The target is an SCP domain-containing protein from fabids.

Target sequence: MGFTRLYFPLSLFCFTGLVLTHVYAFPVRNPNQDFVDAHNAARAQVGVGPLSWNHTLAAYALKYANQQVTKNCEMEHSGGPYGENLAEGYGSMTGEEAVKFWLTEKQHYDYHSNSCVGDECLHYTQVVWRKSVHLGCARVKCHNGWMFVICSYYPPGNIEGQRPY

Starting nanobody, numbered sequentially like the target: QVQLVESGGGLVQAGGSLRLSCAASGSSSSIHHMGWYRQAPGKQRELVAVISKFGKKNYADSVEGRSTISSDNAKNTVYLQLSSLKPEDTAVYYCNAKGLTDRPDPEGYDYWGQGTQVTVSS

Computed backbone of the complex, before any changes:
Amino acid sequence: MGFTRLYFPLSLFCFTGLVLTHVYAFPVRNPNQDFVDAHNAARAQVGVGPLSWNHTLAAYALKYANQQVTKNCEMEHSGGPYGENLAEGYGSMTGEEAVKFWLTEKQHYDYHSNSCVGDECLHYTQVVWRKSVHLGCARVKCHNGWMFVICSYYPPGNIEGQRPY
Amino acid sequence: QVQLVESGGGLVQAGGSLRLSCAASGSSSSIHHMGWYRQAPGKQRELVAVISKFGKKNYADSVEGRSTISSDNAKNTVYLQLSSLKPEDTAVYYCNAKGLTDRPDPEGYDYWGQGTQVTVSS
Repeated sequence: MGFTRLYFPLSLFCFTGLVLTHVYAFPVRNPNQDFVDAHNAARAQVGVGPLSWNHTLAAYALKYANQQVTKNCEMEHSGGPYGENLAEGYGSMTGEEAVKFWLTEKQHYDYHSNSCVGDECLHYTQVVWRKSVHLGCARVKCHNGWMFVICSYYPPGNIEGQRPY
Repeated sequence: QVQLVESGGGLVQAGGSLRLSCAASGSSSSIHHMGWYRQAPGKQRELVAVISKFGKKNYADSVEGRSTISSDNAKNTVYLQLSSLKPEDTAVYYCNAKGLTDRPDPEGYDYWGQGTQVTVSS
């Protein structure tokens, strides 16, 4: 059943809008919240508790991401003490987009055997790793126009012999 | 390992059009981006267009409005349609695929084709 009523368009609010757009600029979602929300949506689907943002992890992630700016976003792990997922996108990449790339690996995770089948799955298993409780991410634009994305996790996931959930 | 083969290059008059094709073979499930770069003599290789696994497209300013990147998943093929070609579009065009790999590799995370020459005559 379709609606036959026309709603007044948002443009009616725009008639008063110079002051409203200045005073009532809708909060731009913090890019960090995109990462948190996307992780927690995926974690909820498998019954795992939410991650919370951690400033120490975010500072670590940003420091490493900044090193990649002059390396044209080279996709190399930092080698630090945290769990870690990397992604890149040309021009821009939101936290939601990065997590979506990592979640494509869910199809390769076999819960029964607790193993990756057919291809890699460890970006997915880190996203949904129950024992990881803290998250910190960073995004930087490299000189070649690509954006480098890193998320750090603590406690680190993907511990051999353990299950994500 | 992914292998990329370009086709569709050649000589075309200014104002004309070309469609470049790039067929990918090998394990492609880890590929998140495919795209086209070009390199004119004496210049650095530059991005032309890129398409993500989820269909997001981006273009360099120099070709925006004159190019379309698309994919055919059934054929593992990415296309670049160029129109309103100018002599400054003359270059070798390279197909590129970027994987979600975390391992160091002498060739890095990128896979490159051999290139196809596009020559635009005035």

All structures and outcomes here are computed, and none is measured by experiment.

Q: In the binder, H33 of CDR1 rests against the target's F101 and W146, and framework N58 against its Y90. Does H33D+N58K bind better or worse than the starting design?

A: Far worse, by prediction. No reliable bound arrangement emerges. Charges may sit poorly against these aromatic rings, though neither mutation can be singled out.

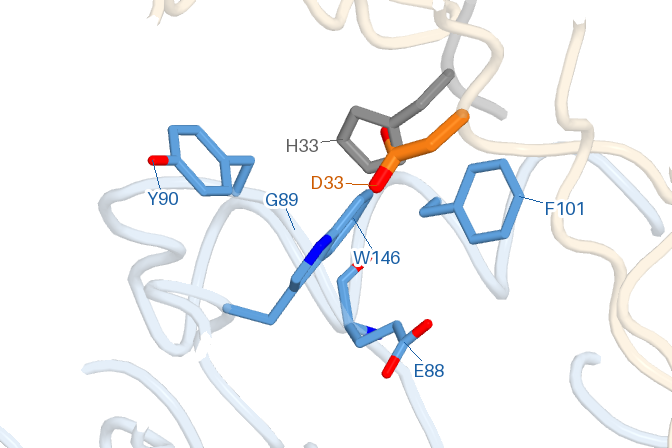
H33D near the target's Y90, F101 and W146, with the old side chain gray, the new one orange and target residues blue. The close-ups each come from a single predicted structure, whose polar contacts are dashed; only those that persist from model to model count as bonds in the text.

Q: The binder's F54, in CDR2, lies against the target's K100, F101 and T104. With H33 also replaced, is H33R+F54W a favourable change?

A: No, it is predicted to be strongly unfavourable. Again the model cannot place the binder with confidence. Both new side chains are larger and could crowd the target's F101.

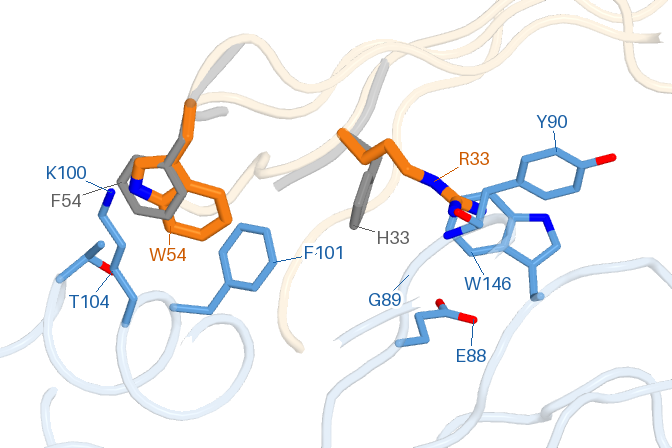
H33R+F54W laid onto the earlier design's pose, near the target's K100, F101, T104 and W146.

Q: In CDR3, Y109 hydrogen-bonds to the backbone of the target's M75. Is Y109E worth pursuing?

A: No, it is expected to bind worse. Glutamate finds no lasting partner, and the target's nearby E74, E76 and E120 may repel it.

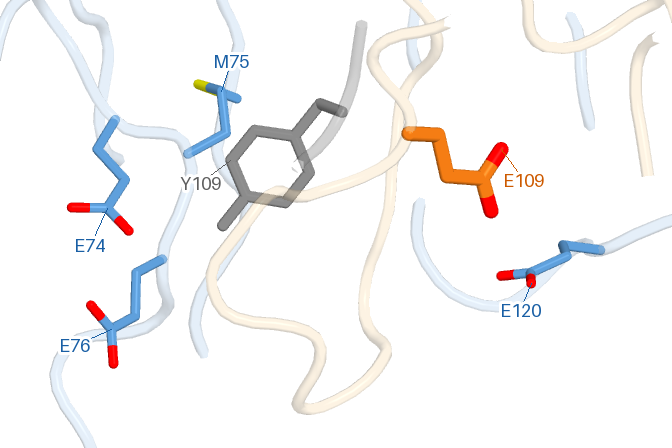
Y109E beside the target's E74, M75, E76 and E120.

Q: H32 in CDR1 touches the target's F101, while D102 in CDR3 hydrogen-bonds to its H77 and H123. Would H32N+D102L be an upgrade?

A: More of a wash in the prediction, so the starting design remains the incumbent. N32 still touches F101, and L102 leans on H123 without the hydrogen bonds. Nonpolar contact may make up for the polar bonds lost.

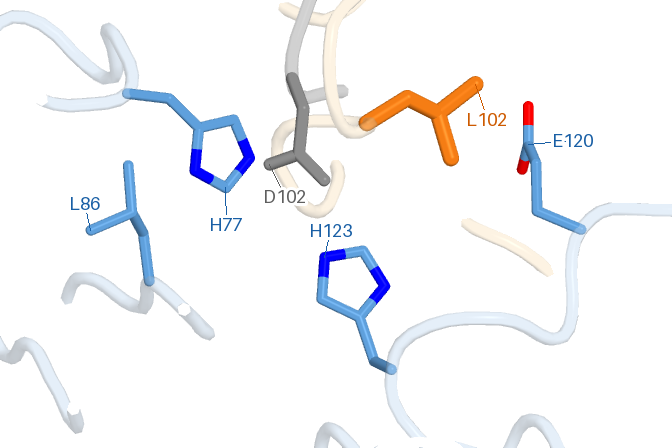
D102L among the target's H77, L86, E120 and H123.

Q: V50 in CDR2 sits against the target's Y90, and Y109 bonds to its M75 backbone. Does V50Y+Y109D bind better or worse than the incumbent?

A: Worse; predicted binding drops. Y50 reaches both Y90 and W146, and the binder's H33 gains a hydrogen bond to the target's E88 backbone, but D109 holds nothing steadily. The resemblance to Y109E suggests that the acid is the liability.

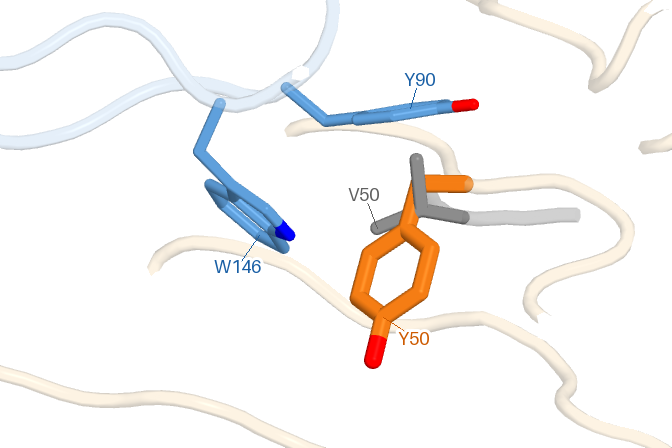
V50Y beside the target's Y90 and W146.

Q: T101 in CDR3 only grazes the target's M75. Could you say whether T101R is favourable?

A: Yes, it is computed to be favourable, and it becomes the incumbent. R101 lies against the target's E120, which also gains a hydrogen bond from the binder's D102 backbone. A long, positive side chain plausibly suits this acidic loop.

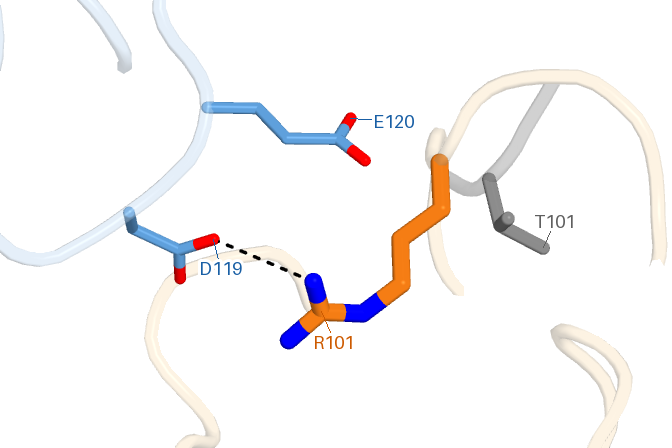
T101R near the target's D119 and E120.

Q: H33 touches the target's F101 and W146, and K98 in CDR3 also rests on W146. Is H33I+K98R worth pursuing?

A: No, it is predicted to bind far worse. R98 keeps W146 and adds a salt bridge to the target's E88, but I33 misses F101, and the binder's D102 loses its backbone bond to E120. Losing F101 may matter, though the contacts do not fully explain so large a drop.

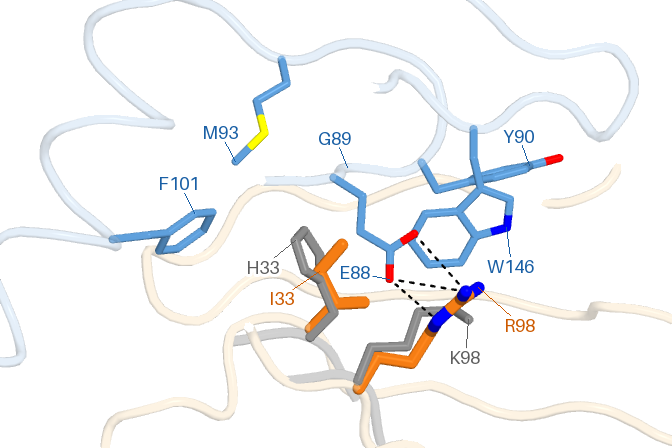
H33I+K98R near the target's E88, F101 and W146.

Q: In CDR2, S52 just brushes the target's F101, while F54 covers K100, F101 and T104. Suppose someone swaps in S52I+F54V: is that an upgrade?

A: No, a large predicted downgrade, with no dependable model of the complex. Valine may be too short to replace the ring, or branched isoleucine too bulky for position 52.

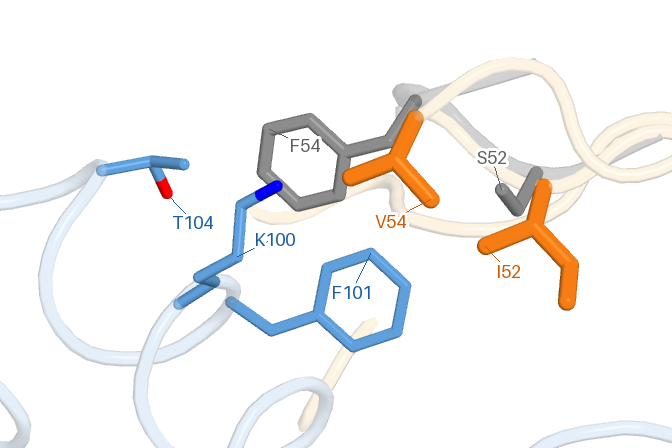
S52I+F54V laid onto the earlier design's pose, near the target's K100, F101 and T104.

Q: S52 has only that light contact with the target's F101, and R101 lies against its E120. Would S52F+R101T bind better or worse?

A: Far worse, the model says, and its placement becomes uncertain. Since R101T merely restores the starting residue, which allowed a bound pose, S52F is the likely cause. Position 52 probably has no room for a ring.

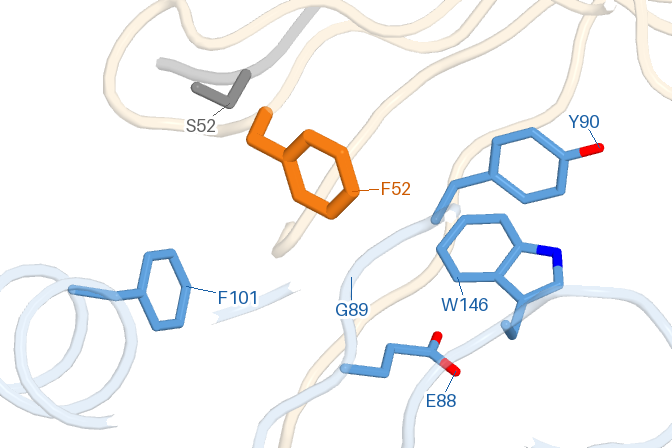
S52F near the target's Y90, F101 and W146.

Q: H32 and H33 both touch the target's F101, and H33 its W146 too. Is H32S+H33M a favourable change?

A: No, it is strongly unfavourable in the calculation. S32 keeps F101, but M33 leaves it, touching G89 and W146 instead. The binder's K56 also loses a hydrogen bond to the target's S92 backbone, and D102 its bond to E120. As with H33I+K98R, the drop accompanies position 33 losing F101.

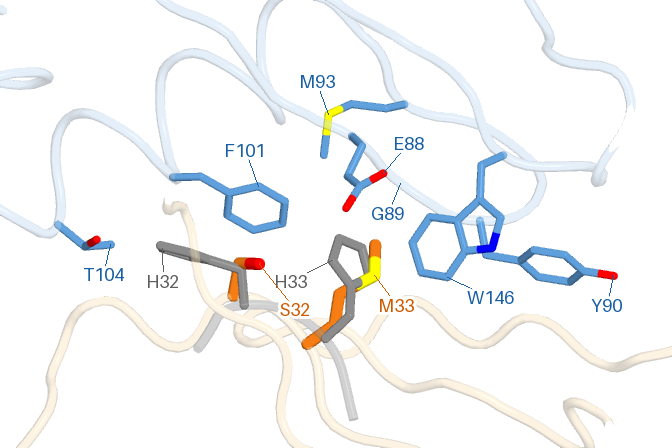
H32S+H33M near the target's G89, F101 and W146.

Q: In the incumbent, V50 nestles against the target's Y90 and W146. Is V50A worth pursuing?

A: No, predicted binding is far worse. Alanine keeps no consistent contact, and K56 loses its bond to the target's S92 backbone. This lone mutation suggests that position 50 needs enough nonpolar bulk to reach the rings.

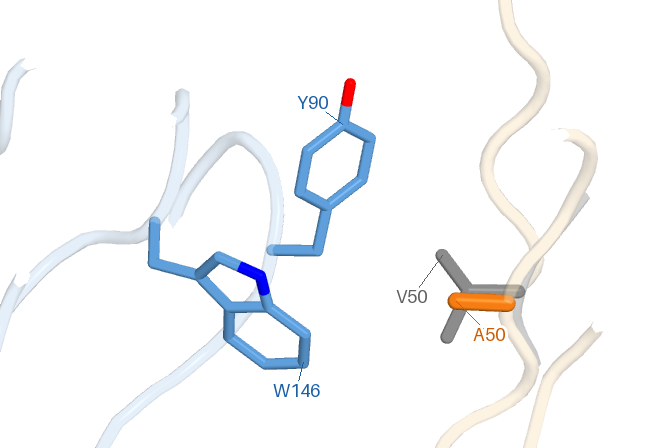
V50A beside the target's Y90 and W146.

Q: K53 in CDR2 scarcely meets the target's F101 and T104, and K98 rests on its W146. Would K53V+K98R be an upgrade?

A: Yes, a predicted upgrade, and the new incumbent. V53 settles against F101, while R98 keeps W146 and forms a salt bridge with E88. The binder shifts: H32 now hydrogen-bonds to the target's T104 and F101 backbone, and H33 to its E88 backbone. S29 gives up its bond to the target's D119. D102 loses its bond to E120, but also escapes that residue's like charge. R98 made the same bridge in a losing design, so the benefit probably depends on the whole arrangement.

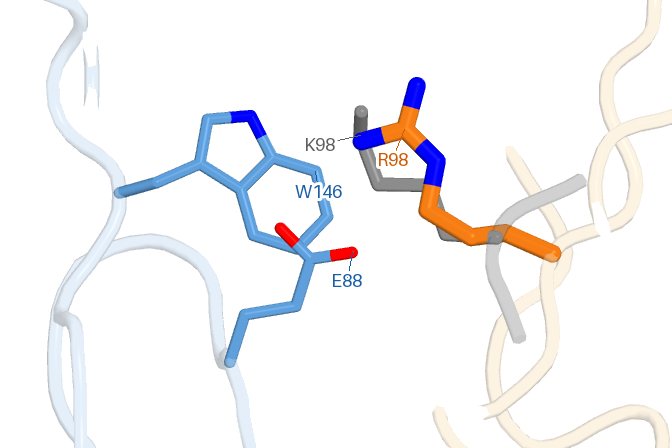
K98R beside the target's E88 and W146.

Q: H33 now bonds to the target's E88 backbone and touches F101 and W146, and S52 rests on F101. Does H33I+S52N bind better or worse?

A: Better; predicted binding improves, and this design takes over as incumbent. I33 gives up the hydrogen bond but this time touches both rings. N52 stays on F101, and the binder's L100 joins it there as V53 lets go. The shifted pose may let isoleucine fit where it earlier did not, although the credit could also belong to N52.

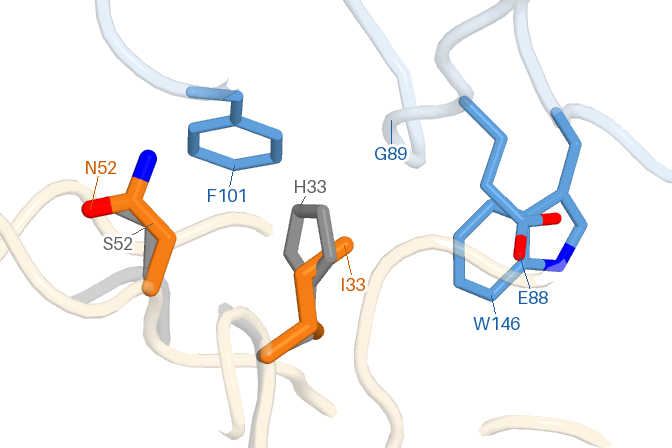
H33I+S52N near the target's E88, G89, F101 and W146.

Q: R103 in CDR3 forms salt bridges with the target's E105 and D119 and lies against E120 and H123. Is R103P favourable?

A: No, it is predicted to be highly unfavourable. Proline merely skims the target's H77, and the neighbouring D102 loses its backbone bond to H77 and its contact with L86. Removing the positive charge probably costs much, and proline may also distort the loop.

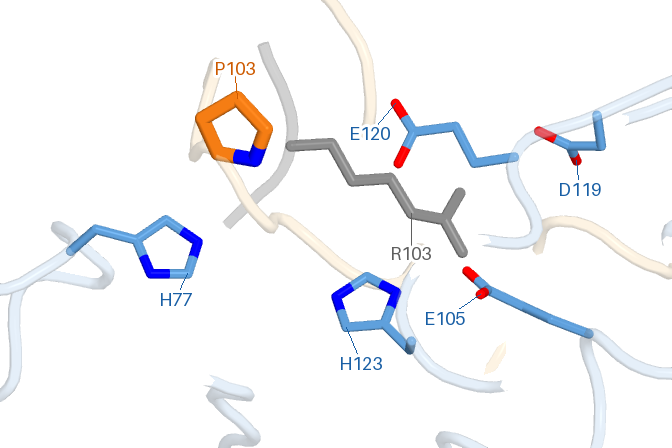
R103P among the target's H77, E105, D119, E120 and H123.

Q: N58 touches the target's Y90 and hydrogen-bonds to its backbone, while Y109 now touches and bonds to the target's D119. Is N58L+Y109R worth pursuing?

A: No, it is expected to bind far worse. L58 touches Y90, but its side chain cannot hydrogen-bond. R109 trades D119 for a salt bridge with E120. Meanwhile K56 loses its bond to the target's S92 backbone, and R103 its contact with E120. The new bridge apparently cannot repay these losses.

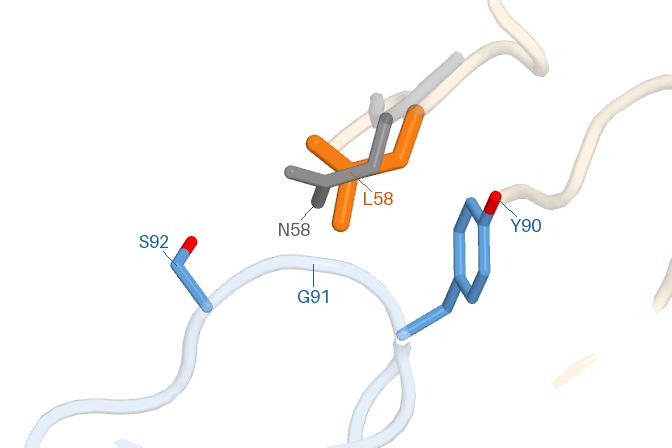
N58L beside the target's Y90, G91 and S92.

The best design overall carries H33I+S52N+K53V+K98R+T101R and is predicted to bind far better than the start: QVQLVESGGGLVQAGGSLRLSCAASGSSSSIHIMGWYRQAPGKQRELVAVINVFGKKNYADSVEGRSTISSDNAKNTVYLQLSSLKPEDTAVYYCNARGLRDRPDPEGYDYWGQGTQVTVSS

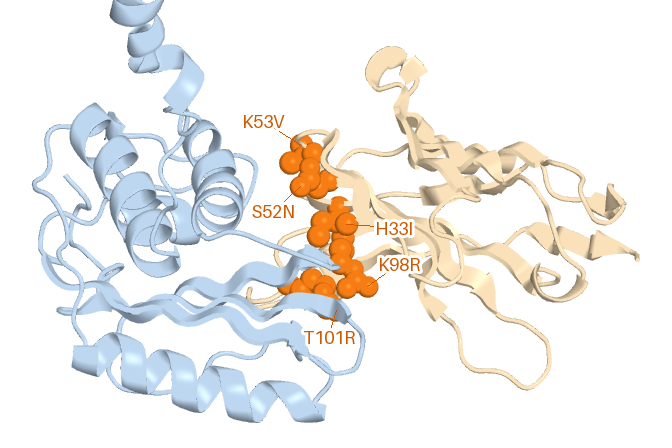
The whole final complex, with the target pale blue, the binder pale orange and side chains that differ from the start as orange spheres.

The predictions favour a binder that covers the target's aromatic Y90, F101 and W146 with well-fitted, mostly nonpolar side chains. In the binder, I33 spans F101 and W146, L47 and V50 meet Y90, and H32, the compact N52, F54 and L100 surround F101.

Around this core, they favour positive side chains facing the target's acids: binder R98 and R101 at E88, R103 at E105 and D119, and K56 at E97. Polar groups complete the fit, with binder N58 bonding to the Y90 backbone, S30 and Y109 to D119, and D102 to H77 and H123, though leucine at 102 appears tolerable.

They disfavour alanine at binder position 50, a ring at 52, an acid at 109 and proline at 103. Designs with a charge at 33, or whose residue 33 loses F101, also fare poorly, although each carries a second mutation.